Design review: a minibinder for a Bacteroidota helix-turn-helix transcriptional regulator

A loop phenylalanine, set among aliphatic side chains, distinguishes this site on a helix-turn-helix transcriptional regulator from Bacteroidota. The binder is a helical miniprotein of 69 residues. All structures and binding outcomes here are predictions from modeled interfaces, with nothing measured.

Target sequence, possibly one domain of the protein: MSERTPIEQYVINRVREKRKQKGWTQAEFASEAGYSYGFIGNVETANGDKKYNLNNLYRFAKVFGCSIREFFPEELSEIDQLMANK

Starting binder: MPRLSPERTDAALRALLDSLFDRFTALAARGADDREQDREFARALRELGLDEDDEEARPLRNLRRPFRS

That phenylalanine, target Phe72, meets binder Phe21, Leu63, Pro66 and Phe67. The binder's first helix also lies against target Leu54, Tyr58 and Leu76, while binder Arg14, Asp18, Arg58 and Arg65 form salt bridges with target Glu75, Arg69, Asp80 and Glu8, respectively. Each variant is built on and compared with the template, the best design so far.

1. Under F21L+R65N+R68Y+S69D, predicted affinity moves sharply downward. In the template, binder Phe21 rests against target Ile68, Arg69 and Phe72. The variant trades that ring for a smaller side chain, removes the charge paired with target Glu8 and makes the tail more acidic. No reliable pose emerges, and no single substitution can be blamed.

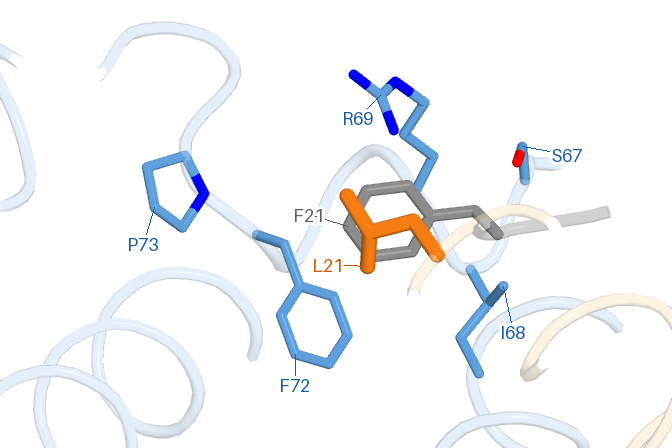
F21L beside target Ile68, Arg69 and Phe72, with the old side chain gray, the new one orange and target residues blue. Each close-up shows one of several predicted models, with close polar atoms joined by dashes; the text goes by what most predictions agree on, which may be fewer bonds.

2. F67M, in the binder's third helix, is predicted to strongly disfavor binding. Phe67 sits among target Leu54, Leu57, Ile68 and Phe72, with a backbone hydrogen bond to Leu54. Methionine leaves the binder without a well-defined placement, perhaps because, with these neighbors, a flexible chain anchors it less well than a ring.

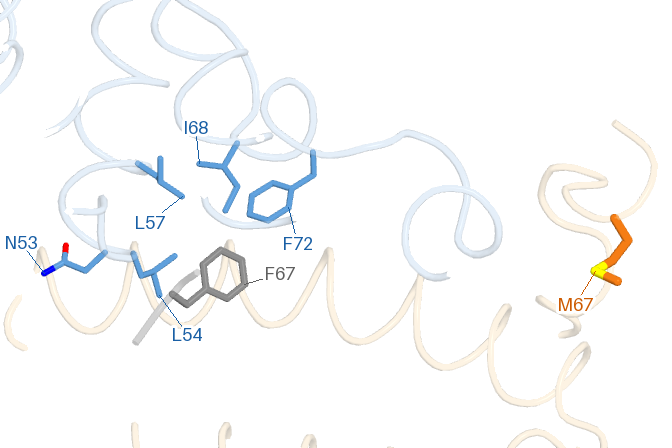
F67M overlaid on the template's pose, among target Leu54, Leu57, Ile68 and Phe72.

3. With F21V+A28L+P59A+R65K present, the binder's hold is expected to loosen greatly. Valine shrinks the side chain facing target Phe72, leucine adds bulk beside target Leu54 and Tyr58, alanine replaces a proline against target Leu76, and lysine keeps the charge near target Glu8. The modeled complex is too uncertain to separate these effects.

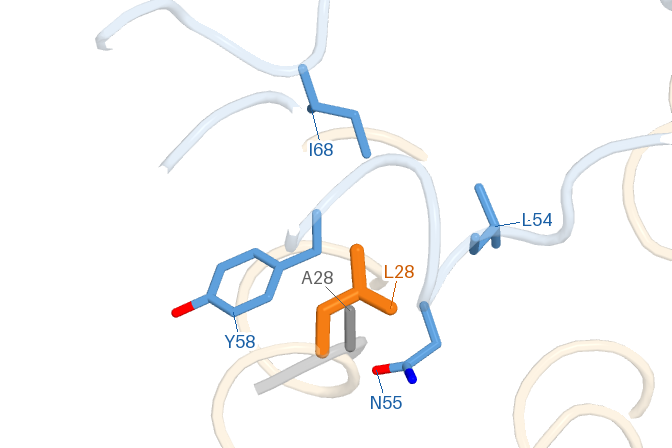
A28L beside target Leu54, Asn55 and Tyr58.

4. Under R14H+F24I+A29I+L63W, computed affinity falls. The binder adopts a different pose: Trp63 lies against target Ala33, Gly34 and Arg59, whereas Leu63 meets target Phe72 and Ile79. His14 touches target Leu76 in place of the Glu75 salt bridge, and neither new isoleucine keeps a lasting contact. Tryptophan may be too large for the original site, though it is not tested alone.

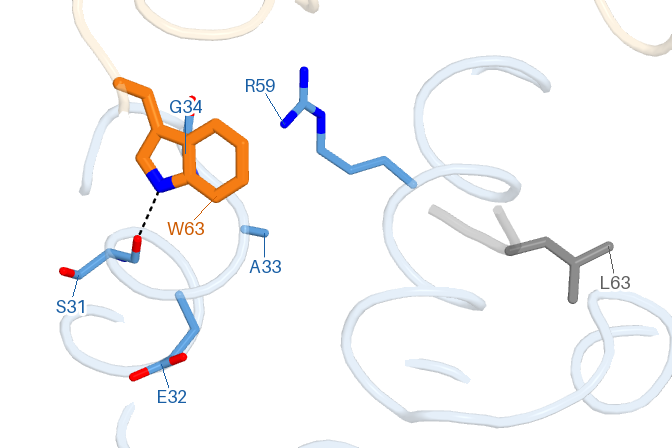
L63W near target Ala33, Gly34 and Arg59, with the template overlaid on the variant's pose.

5. G31D, in a binder loop, disfavors binding in the model. Glycine makes no persistent contact, while aspartate hydrogen-bonds to target Asn55. However, binder Phe67 shifts from target Leu54 toward Ile7, Glu8 and Val11, binder Pro66 leaves target Phe72, and the salt bridge to target Glu8 breaks. The rearrangement seems to cost more than the new bond returns.

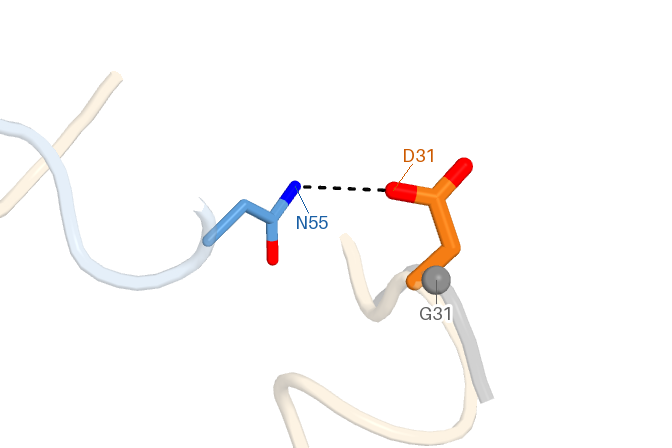
G31D beside target Asn55.

6. With Q37L, the predicted hold loosens greatly. Gln37, in the binder's second helix, leans on target Leu54. Leucine looks like a natural partner for that residue, yet no dependable pose results, and the contacts do not explain why.

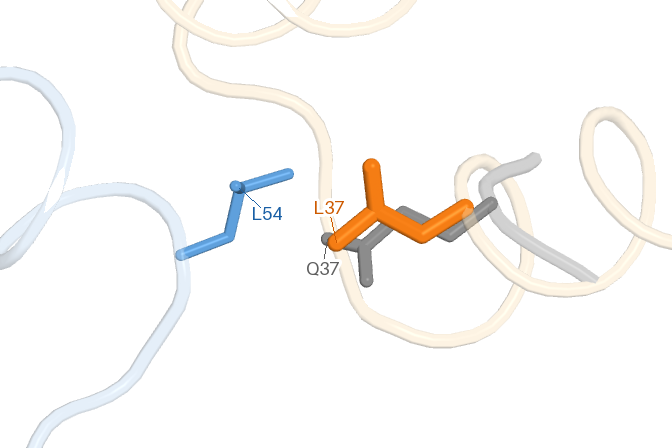
Q37L overlaid on the template's pose, beside target Leu54.

7. Under L17G, modeled affinity drops steeply. Leu17, in the binder's first helix, covers target Leu76. Glycine removes that side chain and tends to destabilize helices, and either effect could explain why the binder finds no settled position.

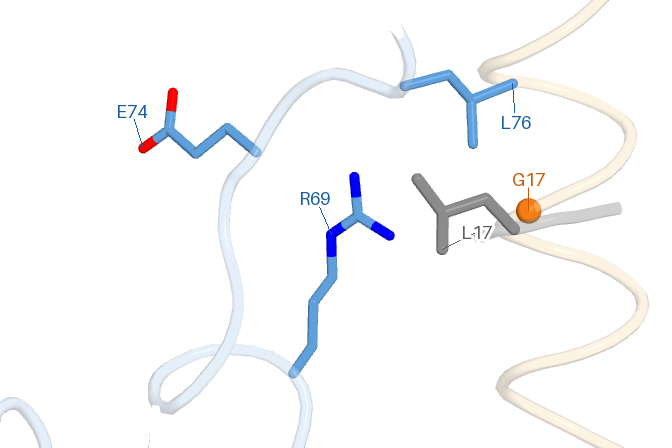
L17G overlaid on the template's pose, near target Arg69, Glu74 and Leu76.

8. F67L weighs heavily against predicted binding. Like methionine, leucine stays hydrophobic but yields no trustworthy complex. This template appears to need the ring's size or shape between target Leu54, Leu57, Ile68 and Phe72.

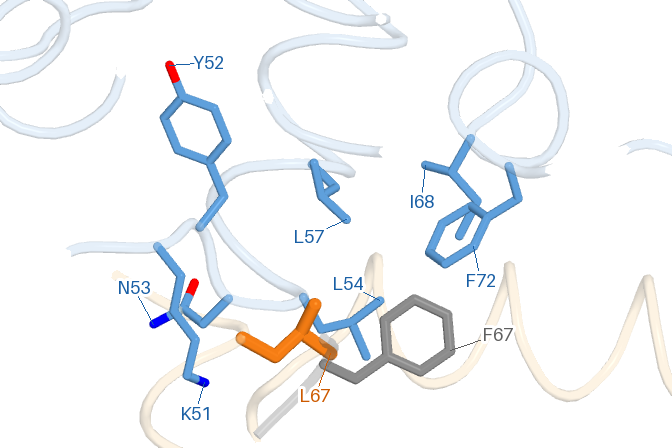
F67L overlaid on the template's pose, among target Leu54, Leu57, Ile68 and Phe72.

9. Once D18Q is present, the hold is expected to weaken severely. Asp18, in the binder's first helix, pairs with target Arg69. Neutral glutamine cannot form that salt bridge, and the pose becomes uncertain, suggesting that the charge helps position the helix.

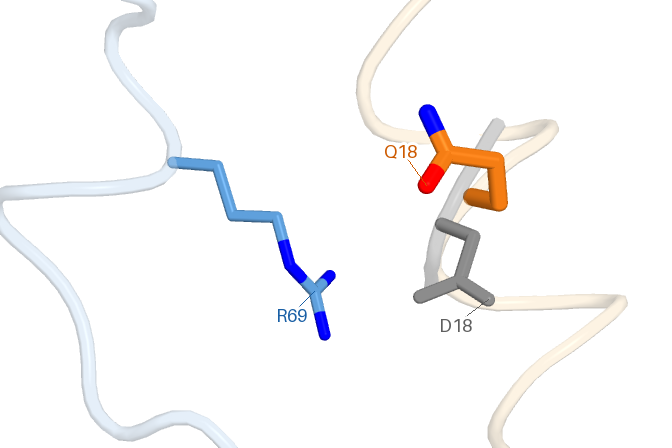
D18Q overlaid on the template's pose, beside target Arg69.

10. Under L63V, predicted affinity moves far downward. Leu63 reaches from the binder's third helix to target Phe72 and Ile79. Valine is shorter and less suited to helices, which may be why no clear binding mode emerges.

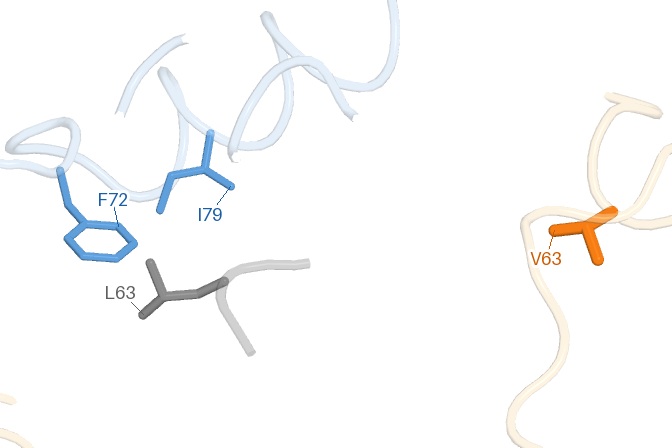
L63V overlaid on the template's pose, beside target Phe72 and Ile79.

11. L17E strongly disfavors computed binding. A carboxylate replaces the hydrophobic contact with target Leu76, close to target Glu74 and Glu75. Charge repulsion is a plausible cause, although there is no reliable pose to confirm it.

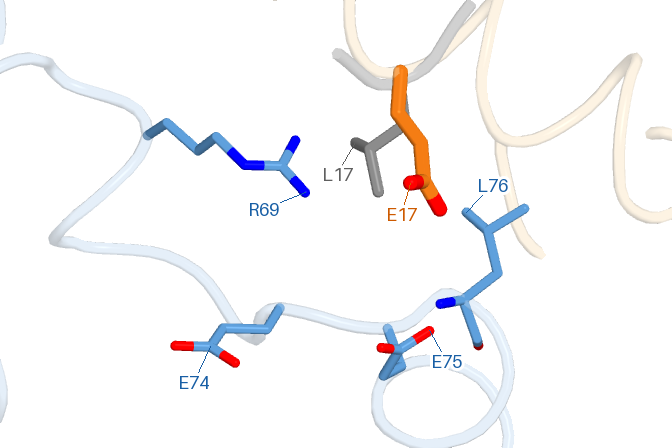
L17E overlaid on the template's pose, near target Glu74, Glu75 and Leu76.

12. With L17H, the predicted hold tightens greatly. Histidine keeps the contact with target Leu76, while binder Arg14 and Arg65 lose their salt bridges to target Glu75 and Glu8. A flat ring without negative charge may suit this partly polar surface, but the contacts alone do not explain the gain. This variant becomes the template.

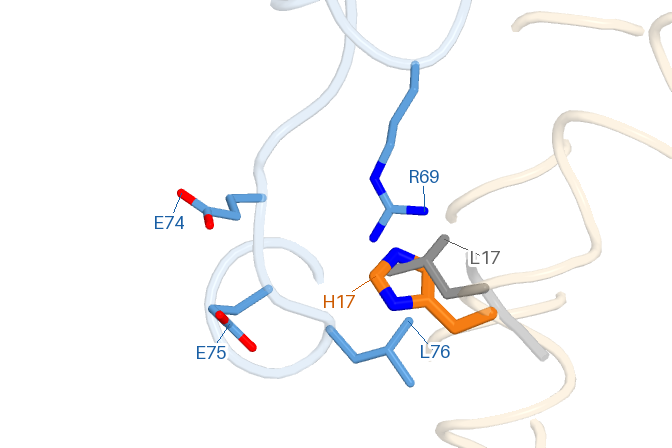
L17H near target Arg69, Glu74, Glu75 and Leu76.

13. Under F21Y+T25S+R58Q+P66A, modeled affinity falls sharply. The substitutions add a hydroxyl near target Ile68 and Phe72, remove a methyl beside target Tyr58, neutralize the partner of target Asp80 and remove the proline ring against target Ile7 and Val11. The binder cannot be placed with confidence, and the cause remains unresolved.

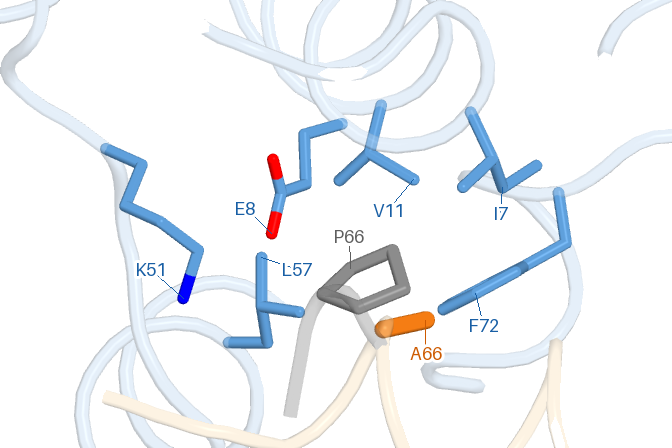
P66A overlaid on the template's pose, near target Ile7, Glu8, Val11 and Phe72.

14. Q37Y+L60F+N62D+P66V is predicted to disfavor binding. Tyr37 adds a hydrogen bond to target Asn55, the Val66 backbone bonds to target Lys51, and Phe60 stays on target Leu76. However, Asp62 brings a like charge near target Asp80, and binder Phe67 loses touch with target Leu57 and Ile68. Repulsion and poorer packing may outweigh the added hydrogen bonds.

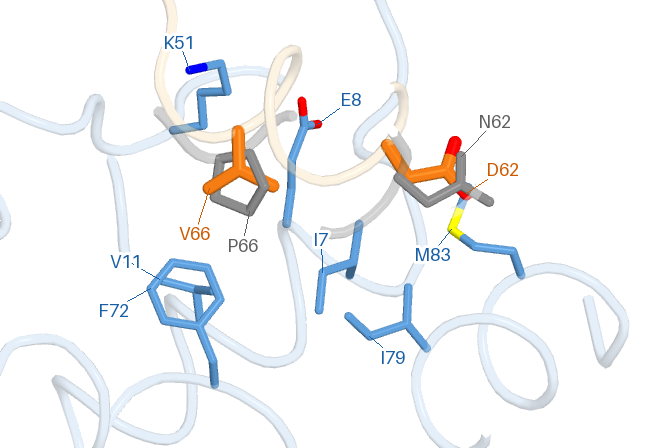
P66V and N62D with target Ile7, Lys51, Phe72 and Met83.

15. With F24Y+L27F+Q37I+R68I present, the computed hold loosens greatly. Tyr24 and Ile37 still meet target Leu54, Ile68 retains the backbone hydrogen bond to target Lys51, and Phe27 loses only a glancing contact with target Leu54. Such similar contacts leave the large loss unexplained.

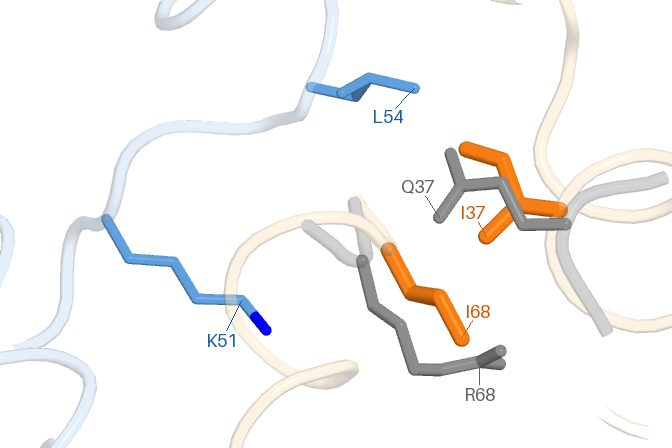
R68I and Q37I with target Lys51 and Leu54.

16. Under H17F+R65D+P66A+F67M, predicted affinity moves upward. Phe17 extends beyond target Leu76 to Arg69, Glu74 and Glu75. Ala66 keeps only target Ile7 from proline's packing but gains a backbone hydrogen bond to target Lys51, and binder Pro59 now reaches target Ile79. Asp65 gives up arginine's contacts with target Thr5 and Ile7, while Met67 retains target Leu54 and Phe72 but loses Leu57 and Ile68. The broader reach of Phe17 may offset these losses, though no substitution is isolated. F67M and P66A also occur in unfavorable variants 2 and 13, so context appears to matter. All four substitutions are kept.

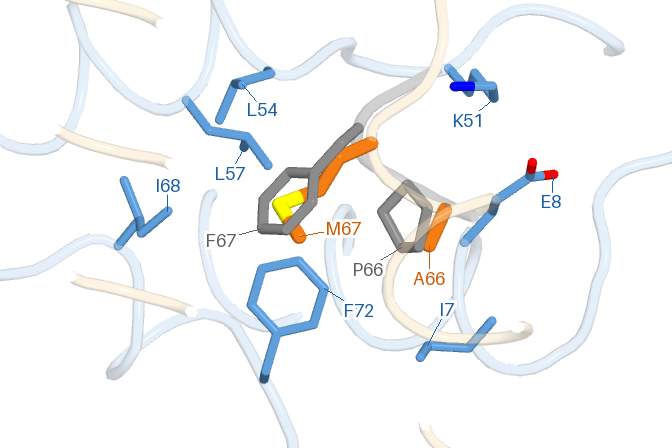
P66A and F67M with target Ile7, Lys51, Leu54 and Phe72.

Variant 16 is the best design overall. It differs from the start by L17F+R65D+P66A+F67M and is predicted to bind far better.

Final binder: MPRLSPERTDAALRALFDSLFDRFTALAARGADDREQDREFARALRELGLDEDDEEARPLRNLRDAMRS

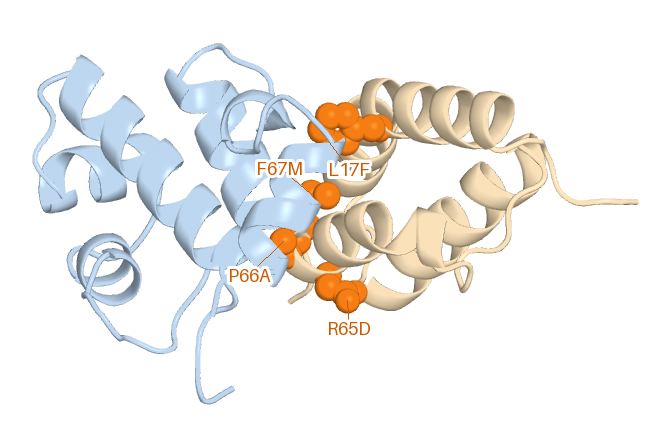
The final complex, with the target pale blue, the binder pale orange and side chains that differ from the start as orange spheres.

The predictions favor hydrophobic coverage of target Phe72, Leu54 and Leu76. Binder Phe21 and Leu63 are worth keeping against Phe72, although position 21 changes only in combinations. Binder position 17 does best with a ring against Leu76, histidine being the isolated example. Position 67 calls for a large hydrophobic residue whose backbone bonds to Leu54: phenylalanine in the starting context, or methionine alongside the final substitutions. Around this core, the favored designs retain binder Asp18 opposite target Arg69, binder Arg58 opposite target Asp80, and binder Phe24 and Gln37 against target Leu54.

The models argue against glycine or glutamate at binder position 17, glutamine at 18, leucine at 37 and valine at 63. They also suggest avoiding extra hydrogen bonds at the rim when these come at the expense of central packing.